The target was ferredoxin.

Target sequence: MADIHDAFPENIEGPYYVDEQCIACGICPTEAPDHFKMSDDESHAYVYKQPENEEEESACDDALSSCPVSAIGDDG

Starting nanobody, numbered sequentially along the chain: DVQLVESGGGLVQPGGSLRLSCAASGRTSSISMRGWFRQAPGKEREFVVAIFSDGIIRDAVSLEGRFTISRDNAKNTVYLQINSLRPEDTAVYYCASVAEVYDYRRGRPVHRLYWGQGTLVTVSS

A model of the two together, with the target as the first chain:
């Protein structure tokens, strides 16, 4: 389970975030490219745009459920 | 697309060492990450270590370096060396890979996770 207290600082403020469990596998930026991307040094992913409707929320939830290390939270 | 087969599990004594293997077949040229997870009885699957196609290695900090990944690209195989084995290391060890595949529903390439069937490691005195 992700922990907001361990969230990376690049995450834009809002419910979705990536925490320090991220292993940089690249799944979430390709699952939901309008919301997740890799940091400049590619050491982790982060949320650069929060969802603004139900379709975008569903995409973020798909990315959340696809993370192999459960590094994506929605309680931010 | 990608098939993963683990081997090398078994019964070992505390303090011992074991090397697991994971051979990949199928469309292996698009693999960007290869790694190991484990699942102890009654627990959720947890990350152990991974190696990326550019050679970068990421490991679980809590495992204190007892788990070392290496690869043989000619054989499409990665290895997990487990040293100083403890009873709490008893688990099914899963090989995992992330590969780029085309997603027809989305009309674009995506990264997809593939799992092996697992190999059991039992550590007992």
């Amino acid at each position: 389970m992700a922990d907001i207290h361990d969230a990376f600082p690049e995450n834009i403020e809002g419910p979705y975030y990536v925490d320090e469990q991220c292993i940089a596998c690249g799944i979430c930026p390709t699952e939901a490219p309008d919301h997740f991307k890799m940091s400049d040094d590619e050491s982790h992913a982060y949320v650069y745009k929060q969802p603004e409707n139900e379709e975008e929320e569903s995409a973020c939830d798909d990315a959340l459920s696809s993370c192999p290390v459960s590094a994506i939270g929605d309680d931010g | 697309d990608v098939q993963l087969v683990e081997s090398g599990g078994g019964l070992v004594q505390p303090g011992g060492s074991l090397r697991l293997s994971c051979a990949a077949s199928g469309r292996t040229s698009s693999i960007s990450m290869r790694g190991w997870f484990r699942q102890a009885p009654g627990k959720e699957r947890e990350f152990v270590v991974a190696i990326f196609s550019d050679g970068i290695i990421r490991d679980a900090v809590s495992l204190e370096g007892r788990f070392t990944i290496s690869r043989d690209n000619a054989k499409n195989t990665v290895y997990l060396q487990i040293n100083s084995l403890r009873p709490e290391d008893t688990a099914v060890y899963y090989c995992a890979s992330v590969a780029e595949v085309y997603d027809y529903r989305r009309g674009r390439p995506v990264h997809r996770l593939y799992w092996g069937q697992g190999t059991l490691v039992t550590v007992s005195s």

All structures and binding effects described here came from computation, and none was measured.

In the first round, L113A was expected to weaken the complex with the target. Leu113, in the binder's CDR3, had rested against the target's Ile27 and Pro68, whereas the alanine variant could not be placed on the target with confidence. A methyl group probably reached too little of this hydrophobic surface. The starting design remained the template, the best design so far and the basis for the next round.

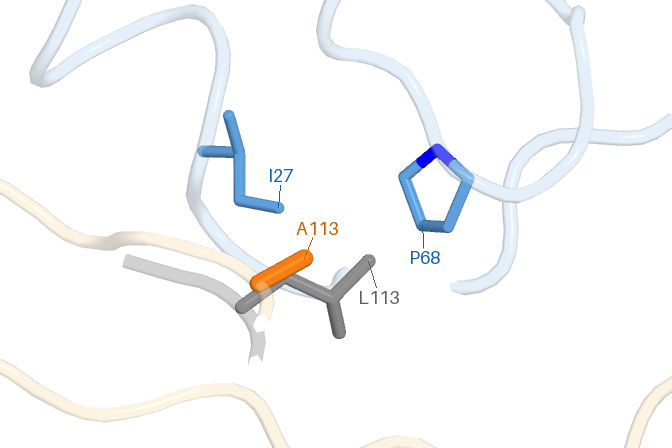
L113A beside the target's Ile27 and Pro68, with the old side chain in gray, the new one in orange and target residues in blue. In every panel, a dashed line is a polar contact in that particular model; a bond that most other predictions lack is treated as absent in the text.

Together, F52Y and R58N in CDR2 and R106M in CDR3 rendered the binder more potent in predicted binding. Phe52 had leaned on the target's Ala24, while Tyr52, with its added hydroxyl, hydrogen-bonded to the backbone of Ile23. Arg58 had bonded to that backbone and lain against Ile23, which the shorter Asn58 only grazed. Met106 gave up the salt bridge to the target's Glu31, and the binder's His111 gained a hydrogen bond to the backbone of the target's Cys25. The new bonds may have outweighed the losses, but no single replacement could be credited. This variant became the template.

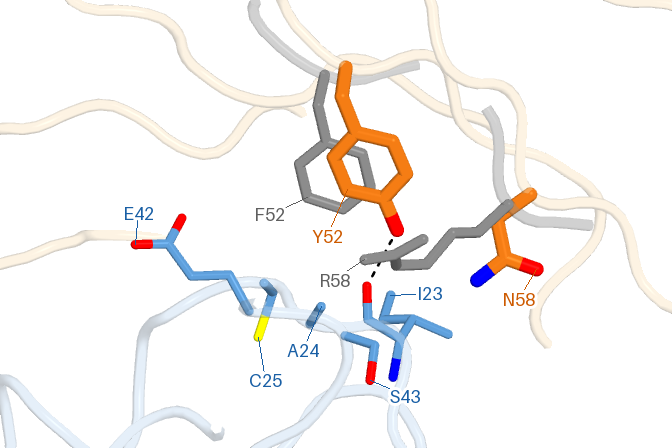
R58N and F52Y near the target's Ile23, Ala24, Cys25, Glu42 and Ser43.

After Y52A, R108Y and P109T, the predicted affinity was far lower. In the template, Tyr52 had bonded to the target's Ile23 backbone, CDR3's Arg108 had bonded to the Thr30 backbone and lain against Pro33, and Pro109 had brushed Thr30. No reliable binding arrangement emerged for the variant. Lost hydrogen bonds or a loop loosened by removing proline could have contributed, and the replacements were discarded.

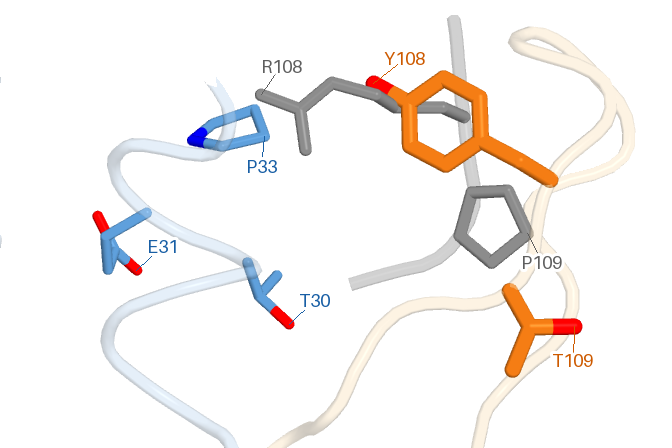
R108Y and P109T with the target's Thr30, Glu31 and Pro33.

N58R, which restored the original arginine, was expected to weaken the complex greatly. Asn58 had only skimmed the target's Ile23, but Arg58 did not recover its earlier contacts there. The binder sat differently, with the arginine hydrogen-bonded to the target's Ser65 and resting against Ser65 and Ser66. The long side chain may have fitted poorly in this version of the binder, perhaps because of the nearby Tyr52. The template kept Asn58.

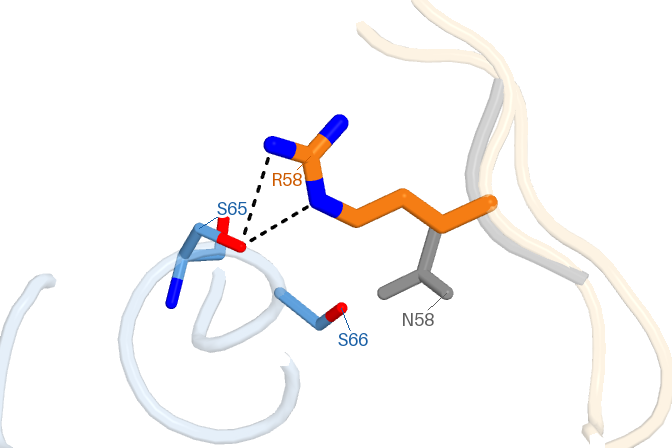
N58R with the target's Ser65 and Ser66, the old binder laid onto the new pose.

H111L, in CDR3, made the modelled binding stronger. His111 had hydrogen-bonded to the backbone of the target's Cys25 and Gly26, and leucine could not do so. Leu111 nevertheless kept the close fit against Gly26, Ile27 and Thr30, along with the main-chain hydrogen bond to Thr30. This suggested that a nonpolar side chain of the right shape was worth more here than histidine's bonds, possibly because burying a polar ring carries a cost in lost hydration. Leu111 was carried forward.

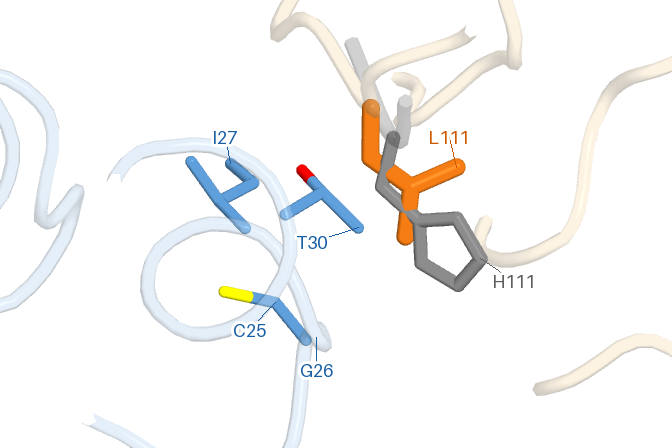
H111L against the target's Cys25, Gly26, Ile27 and Thr30.

With M33F, R108G and L111N, the computed affinity fell sharply. Met33, in CDR1, had nestled against the target's Ile23 and Cys25, Arg108 had engaged Thr30 and Pro33, and Leu111 had covered Gly26, Ile27 and Thr30. The variant's position on the target was uncertain. A rigid ring, a missing side chain and a polar amide on a hydrophobic patch were all plausible causes, and the template stayed as it was.

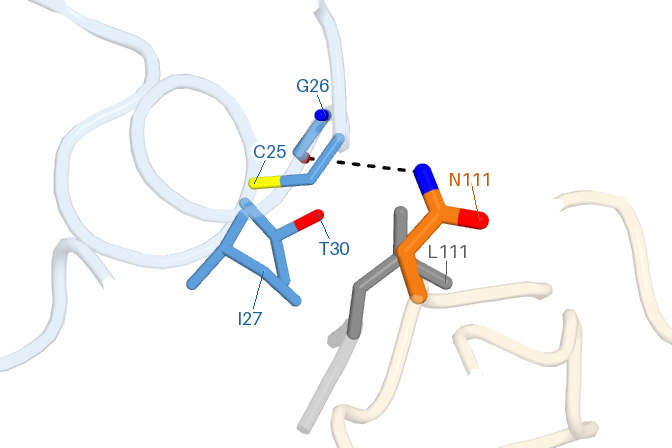
L111N with the target's Cys25, Gly26, Ile27 and Thr30.

Y52R, R105Q and R108W were expected to leave the complex about as stable as before. Arg52 bonded to the backbone of the target's Glu42 in place of Ile23, while the binder's Asn58 settled against Ile23 and bonded to its backbone. In CDR3, Gln105 lost the faint contact that Arg105 had made with the target's Asp62. Trp108 reproduced arginine's bond to the Thr30 backbone and its contact with Pro33, as might suit another large side chain with an NH donor. The exchanges appeared to balance, and none was adopted.

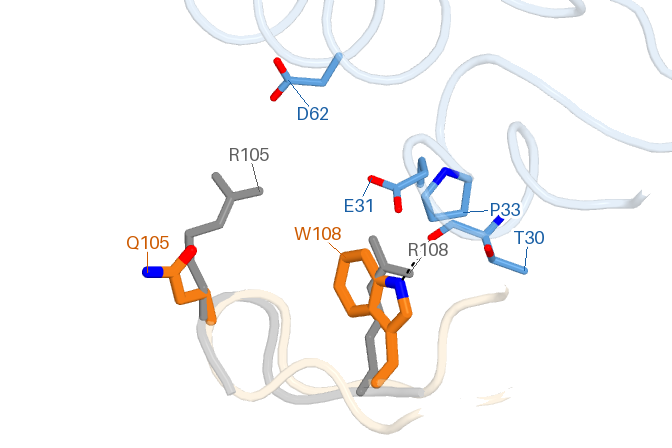
R108W and R105Q near the target's Thr30, Glu31, Pro33 and Asp62.

Y52R, R108Y and L113H rendered the binder much less potent in the prediction. They altered the residues that had bonded to the target's Ile23 and Thr30, as well as the leucine touching Pro68, and no dependable model of the complex resulted. Since Arg52 had been tolerated in the previous round, suspicion fell more on Tyr108 or the polar His113, though neither was tested alone. The template was retained.

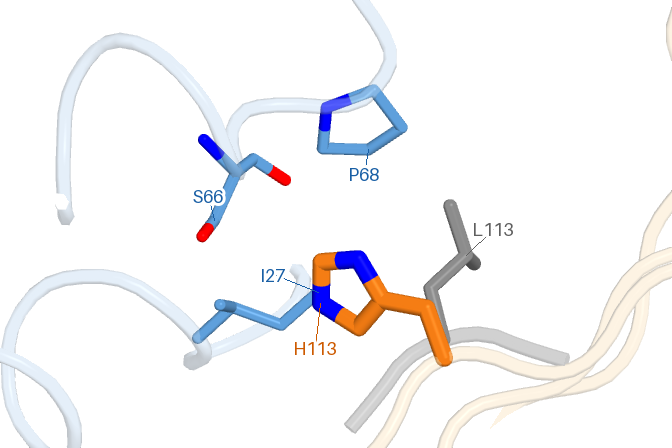
L113H with the target's Ile27, Ser66 and Pro68, the variant laid onto the earlier design's pose.

After Y52K, N58R and M106R, the predicted affinity was higher. Lys52 bonded to the backbone of the target's Ala24, where tyrosine had bonded to Ile23. Arg58 went beyond asparagine's light touch, lying along Ile23 and bonding to the backbone of Cys22 and Ser43. Arg106 restored the salt bridge to Glu31, which methionine had merely brushed along with Thr30. Added positive charge plausibly suited this acidic target. N58R alone had fared badly on an earlier template, so its value seemed to depend on the surrounding residues. All three replacements entered the template.

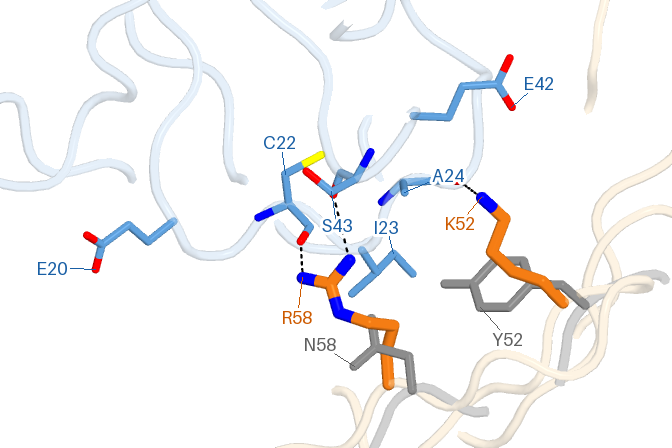
N58R and Y52K among the target's Glu20, Cys22, Ile23, Ala24, Glu42 and Ser43.

M33E, R58V and R108W were expected to destabilize the complex severely. Glu33 still met the target's Cys25 but lost methionine's contact with Ile23. Val58 touched Ile23 but could not form arginine's bonds to Cys22 and Ser43. Trp108 again preserved the contacts with Thr30 and Pro33, which pointed toward the other two replacements, although the overall shift toward negative charge may also have mattered. The variant was set aside.

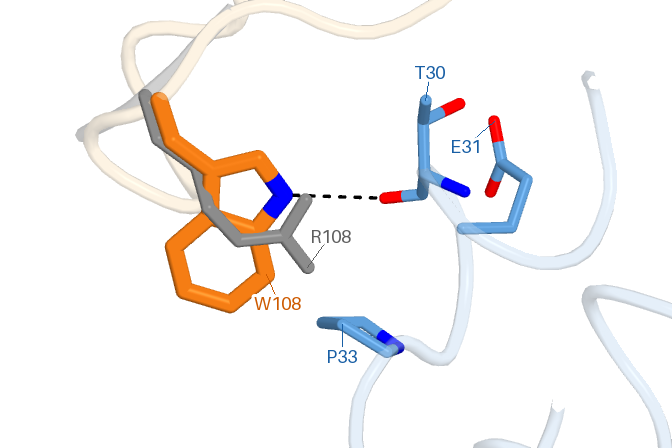
R108W beside the target's Thr30, Glu31 and Pro33.

L111W made the binder less potent in modelled binding. Trp111 kept leucine's contacts with the target's Gly26, Ile27 and Thr30, including the main-chain bond, and also reached Cys25. The contacts alone did not explain the decline, though the bulky ring may have fitted less comfortably. Leu111 stayed.

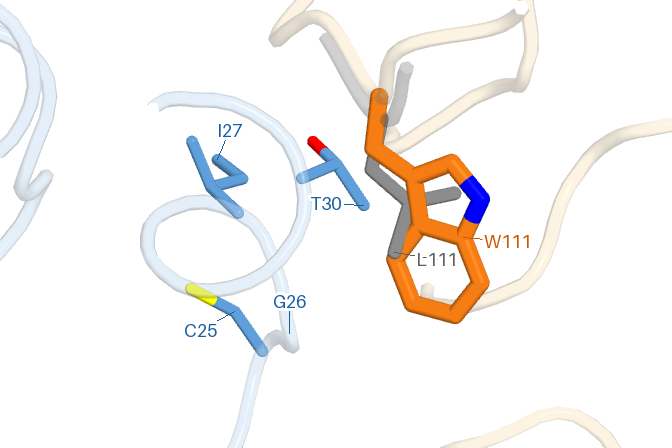
L111W against the target's Cys25, Gly26, Ile27 and Thr30.

Following V98N, V110A and L111T, all in CDR3, the computed affinity was far lower. Val98 had touched the target's Ile27, Val110 had touched Thr30, and Leu111 had spanned both along with Gly26. No trustworthy placement was found for the variant. Smaller or more polar side chains probably stripped away the nonpolar cover over this helical stretch, and the template was unchanged.

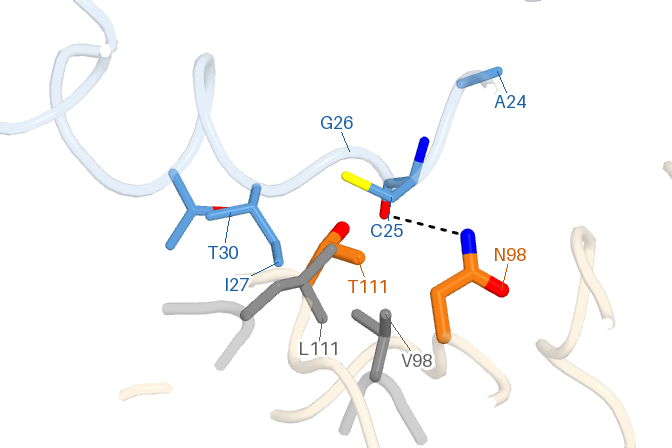
L111T and V98N with the target's Ala24, Cys25, Gly26, Ile27 and Thr30.

R106Y was expected to weaken the complex. Arg106 had formed a salt bridge with the target's Glu31, while the neutral tyrosine made only glancing contact with Glu31 and Asp62. Losing a positive charge beside these carboxylates was the likely cause, and arginine was kept.

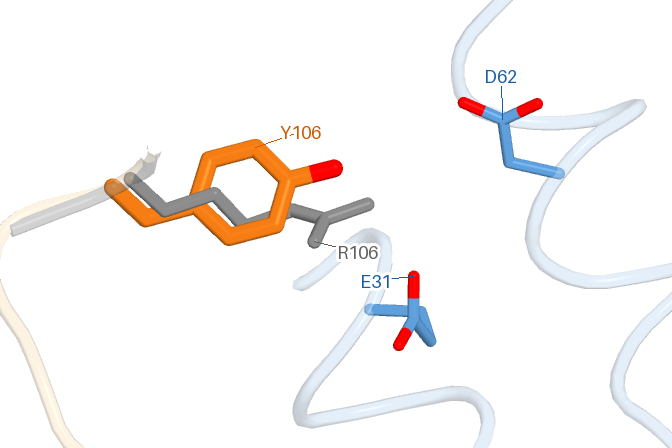
R106Y near the target's Glu31 and Asp62.

R108Q, V110E and L111I left the binder far less potent in the prediction. Gln108 lost arginine's hold on the target's Thr30 and Pro33, and Glu110 scarcely reached Thr30, where valine had fitted closely. Ile111 kept leucine's nonpolar contacts but lost the main-chain bond to Thr30. The contact of the binder's Val98 with Ile27 and the salt bridge from Arg106 to Glu31 also vanished, suggesting a wider disturbance of CDR3. None of these replacements was kept.

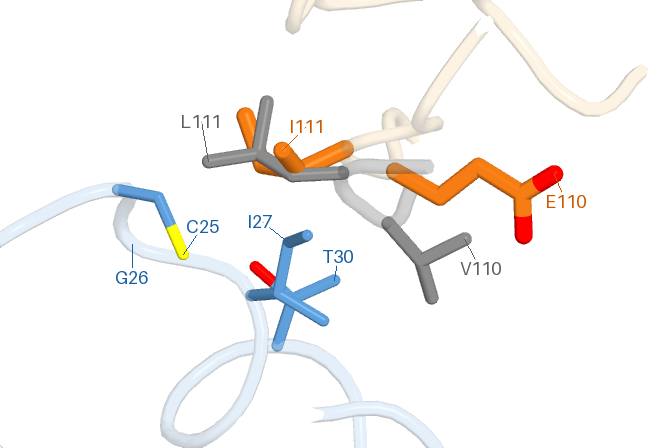
L111I and V110E with the target's Cys25, Gly26, Ile27 and Thr30.

After R106G, the predicted affinity dropped steeply. The salt bridge to the target's Glu31 was gone, and glycine made no lasting contact with the target. The loss exceeded that seen with tyrosine, perhaps because glycine also made the loop more flexible. The template again kept Arg106.

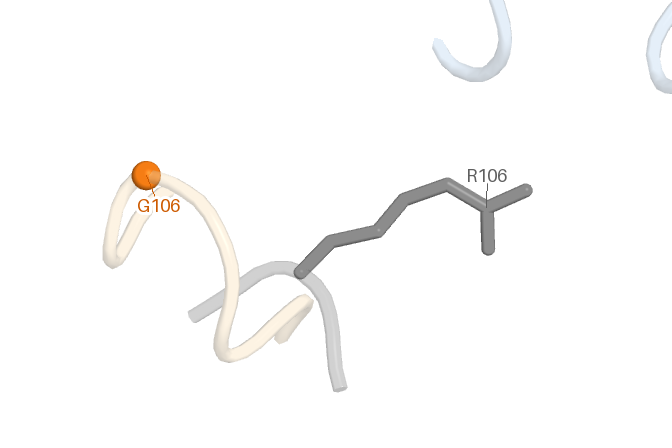
R106G, with the old binder laid onto the new pose and no target residue close enough to be drawn.

R106L, V110T and L111G were expected to weaken the complex substantially. Leu106 lost the salt bridge to the target's Glu31 and found no steady partner, while Thr110 touched Thr30 as valine had. Gly111 kept the main-chain bond to Thr30 but none of leucine's side-chain contacts, and the binder's Arg58 lost its bond to the target's Ser43. The missing charge and nonpolar surface probably both contributed, and the variant was dropped.

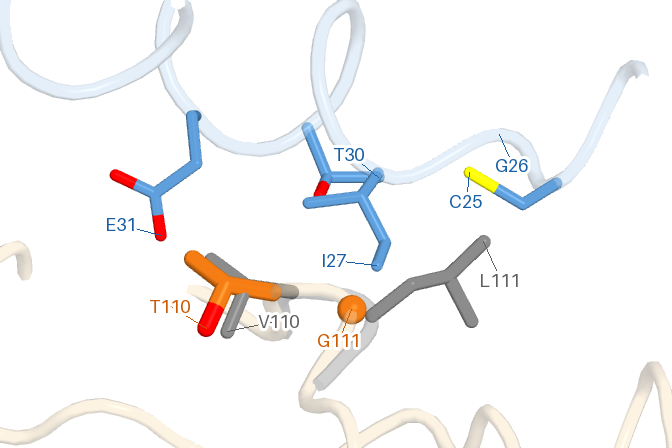
L111G and V110T with the target's Cys25, Gly26, Ile27, Thr30 and Glu31.

The best design was therefore the template from the ninth round. It differed from the start only by F52K and H111L, had a confidently modelled interface and was predicted to bind far better.

Final sequence: DVQLVESGGGLVQPGGSLRLSCAASGRTSSISMRGWFRQAPGKEREFVVAIKSDGIIRDAVSLEGRFTISRDNAKNTVYLQINSLRPEDTAVYYCASVAEVYDYRRGRPVLRLYWGQGTLVTVSS

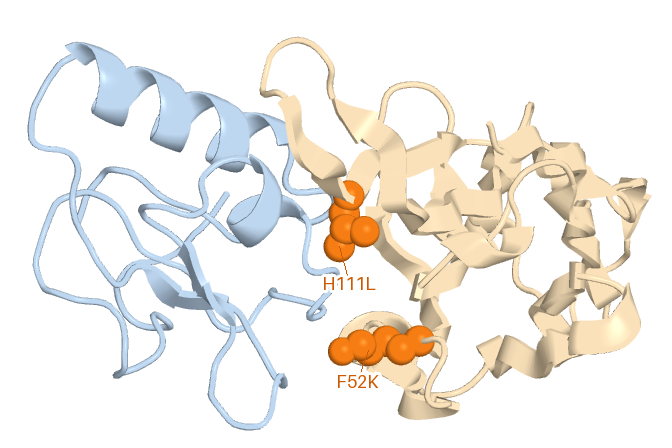
The whole final complex, with the target in pale blue, the binder in pale orange and the side chains that differ from the start as orange spheres.

Overall, the predictions favored a nonpolar core bordered by positively charged hydrogen-bond donors. In the core, the binder's Val98, Val110 and Leu111 covered the target's stretch from Gly26 to Thr30, with leucine preferred to both histidine and tryptophan at 111. Met33 met Ile23 and Cys25, and Leu113, which fared better than alanine, met Pro68. The framework residues Phe37 and Phe47, never varied, lay against Pro68 and Val69 and against Ile23 and Val69, respectively.

At the edges, the models favored Lys52 and Arg58 in combination, bonding to the target's backbone at Ala24 and at Cys22 and Ser43. They also favored arginine at 106 facing Glu31, although methionine had appeared there in one improved combination. Position 108 seemed to need a large donor that could reach Thr30 and Pro33, which both arginine and tryptophan did. The changes to avoid, judged largely from combined replacements, were shrinking the core side chains or making them polar, adding acidic residues at the interface, and removing the side chain at 106.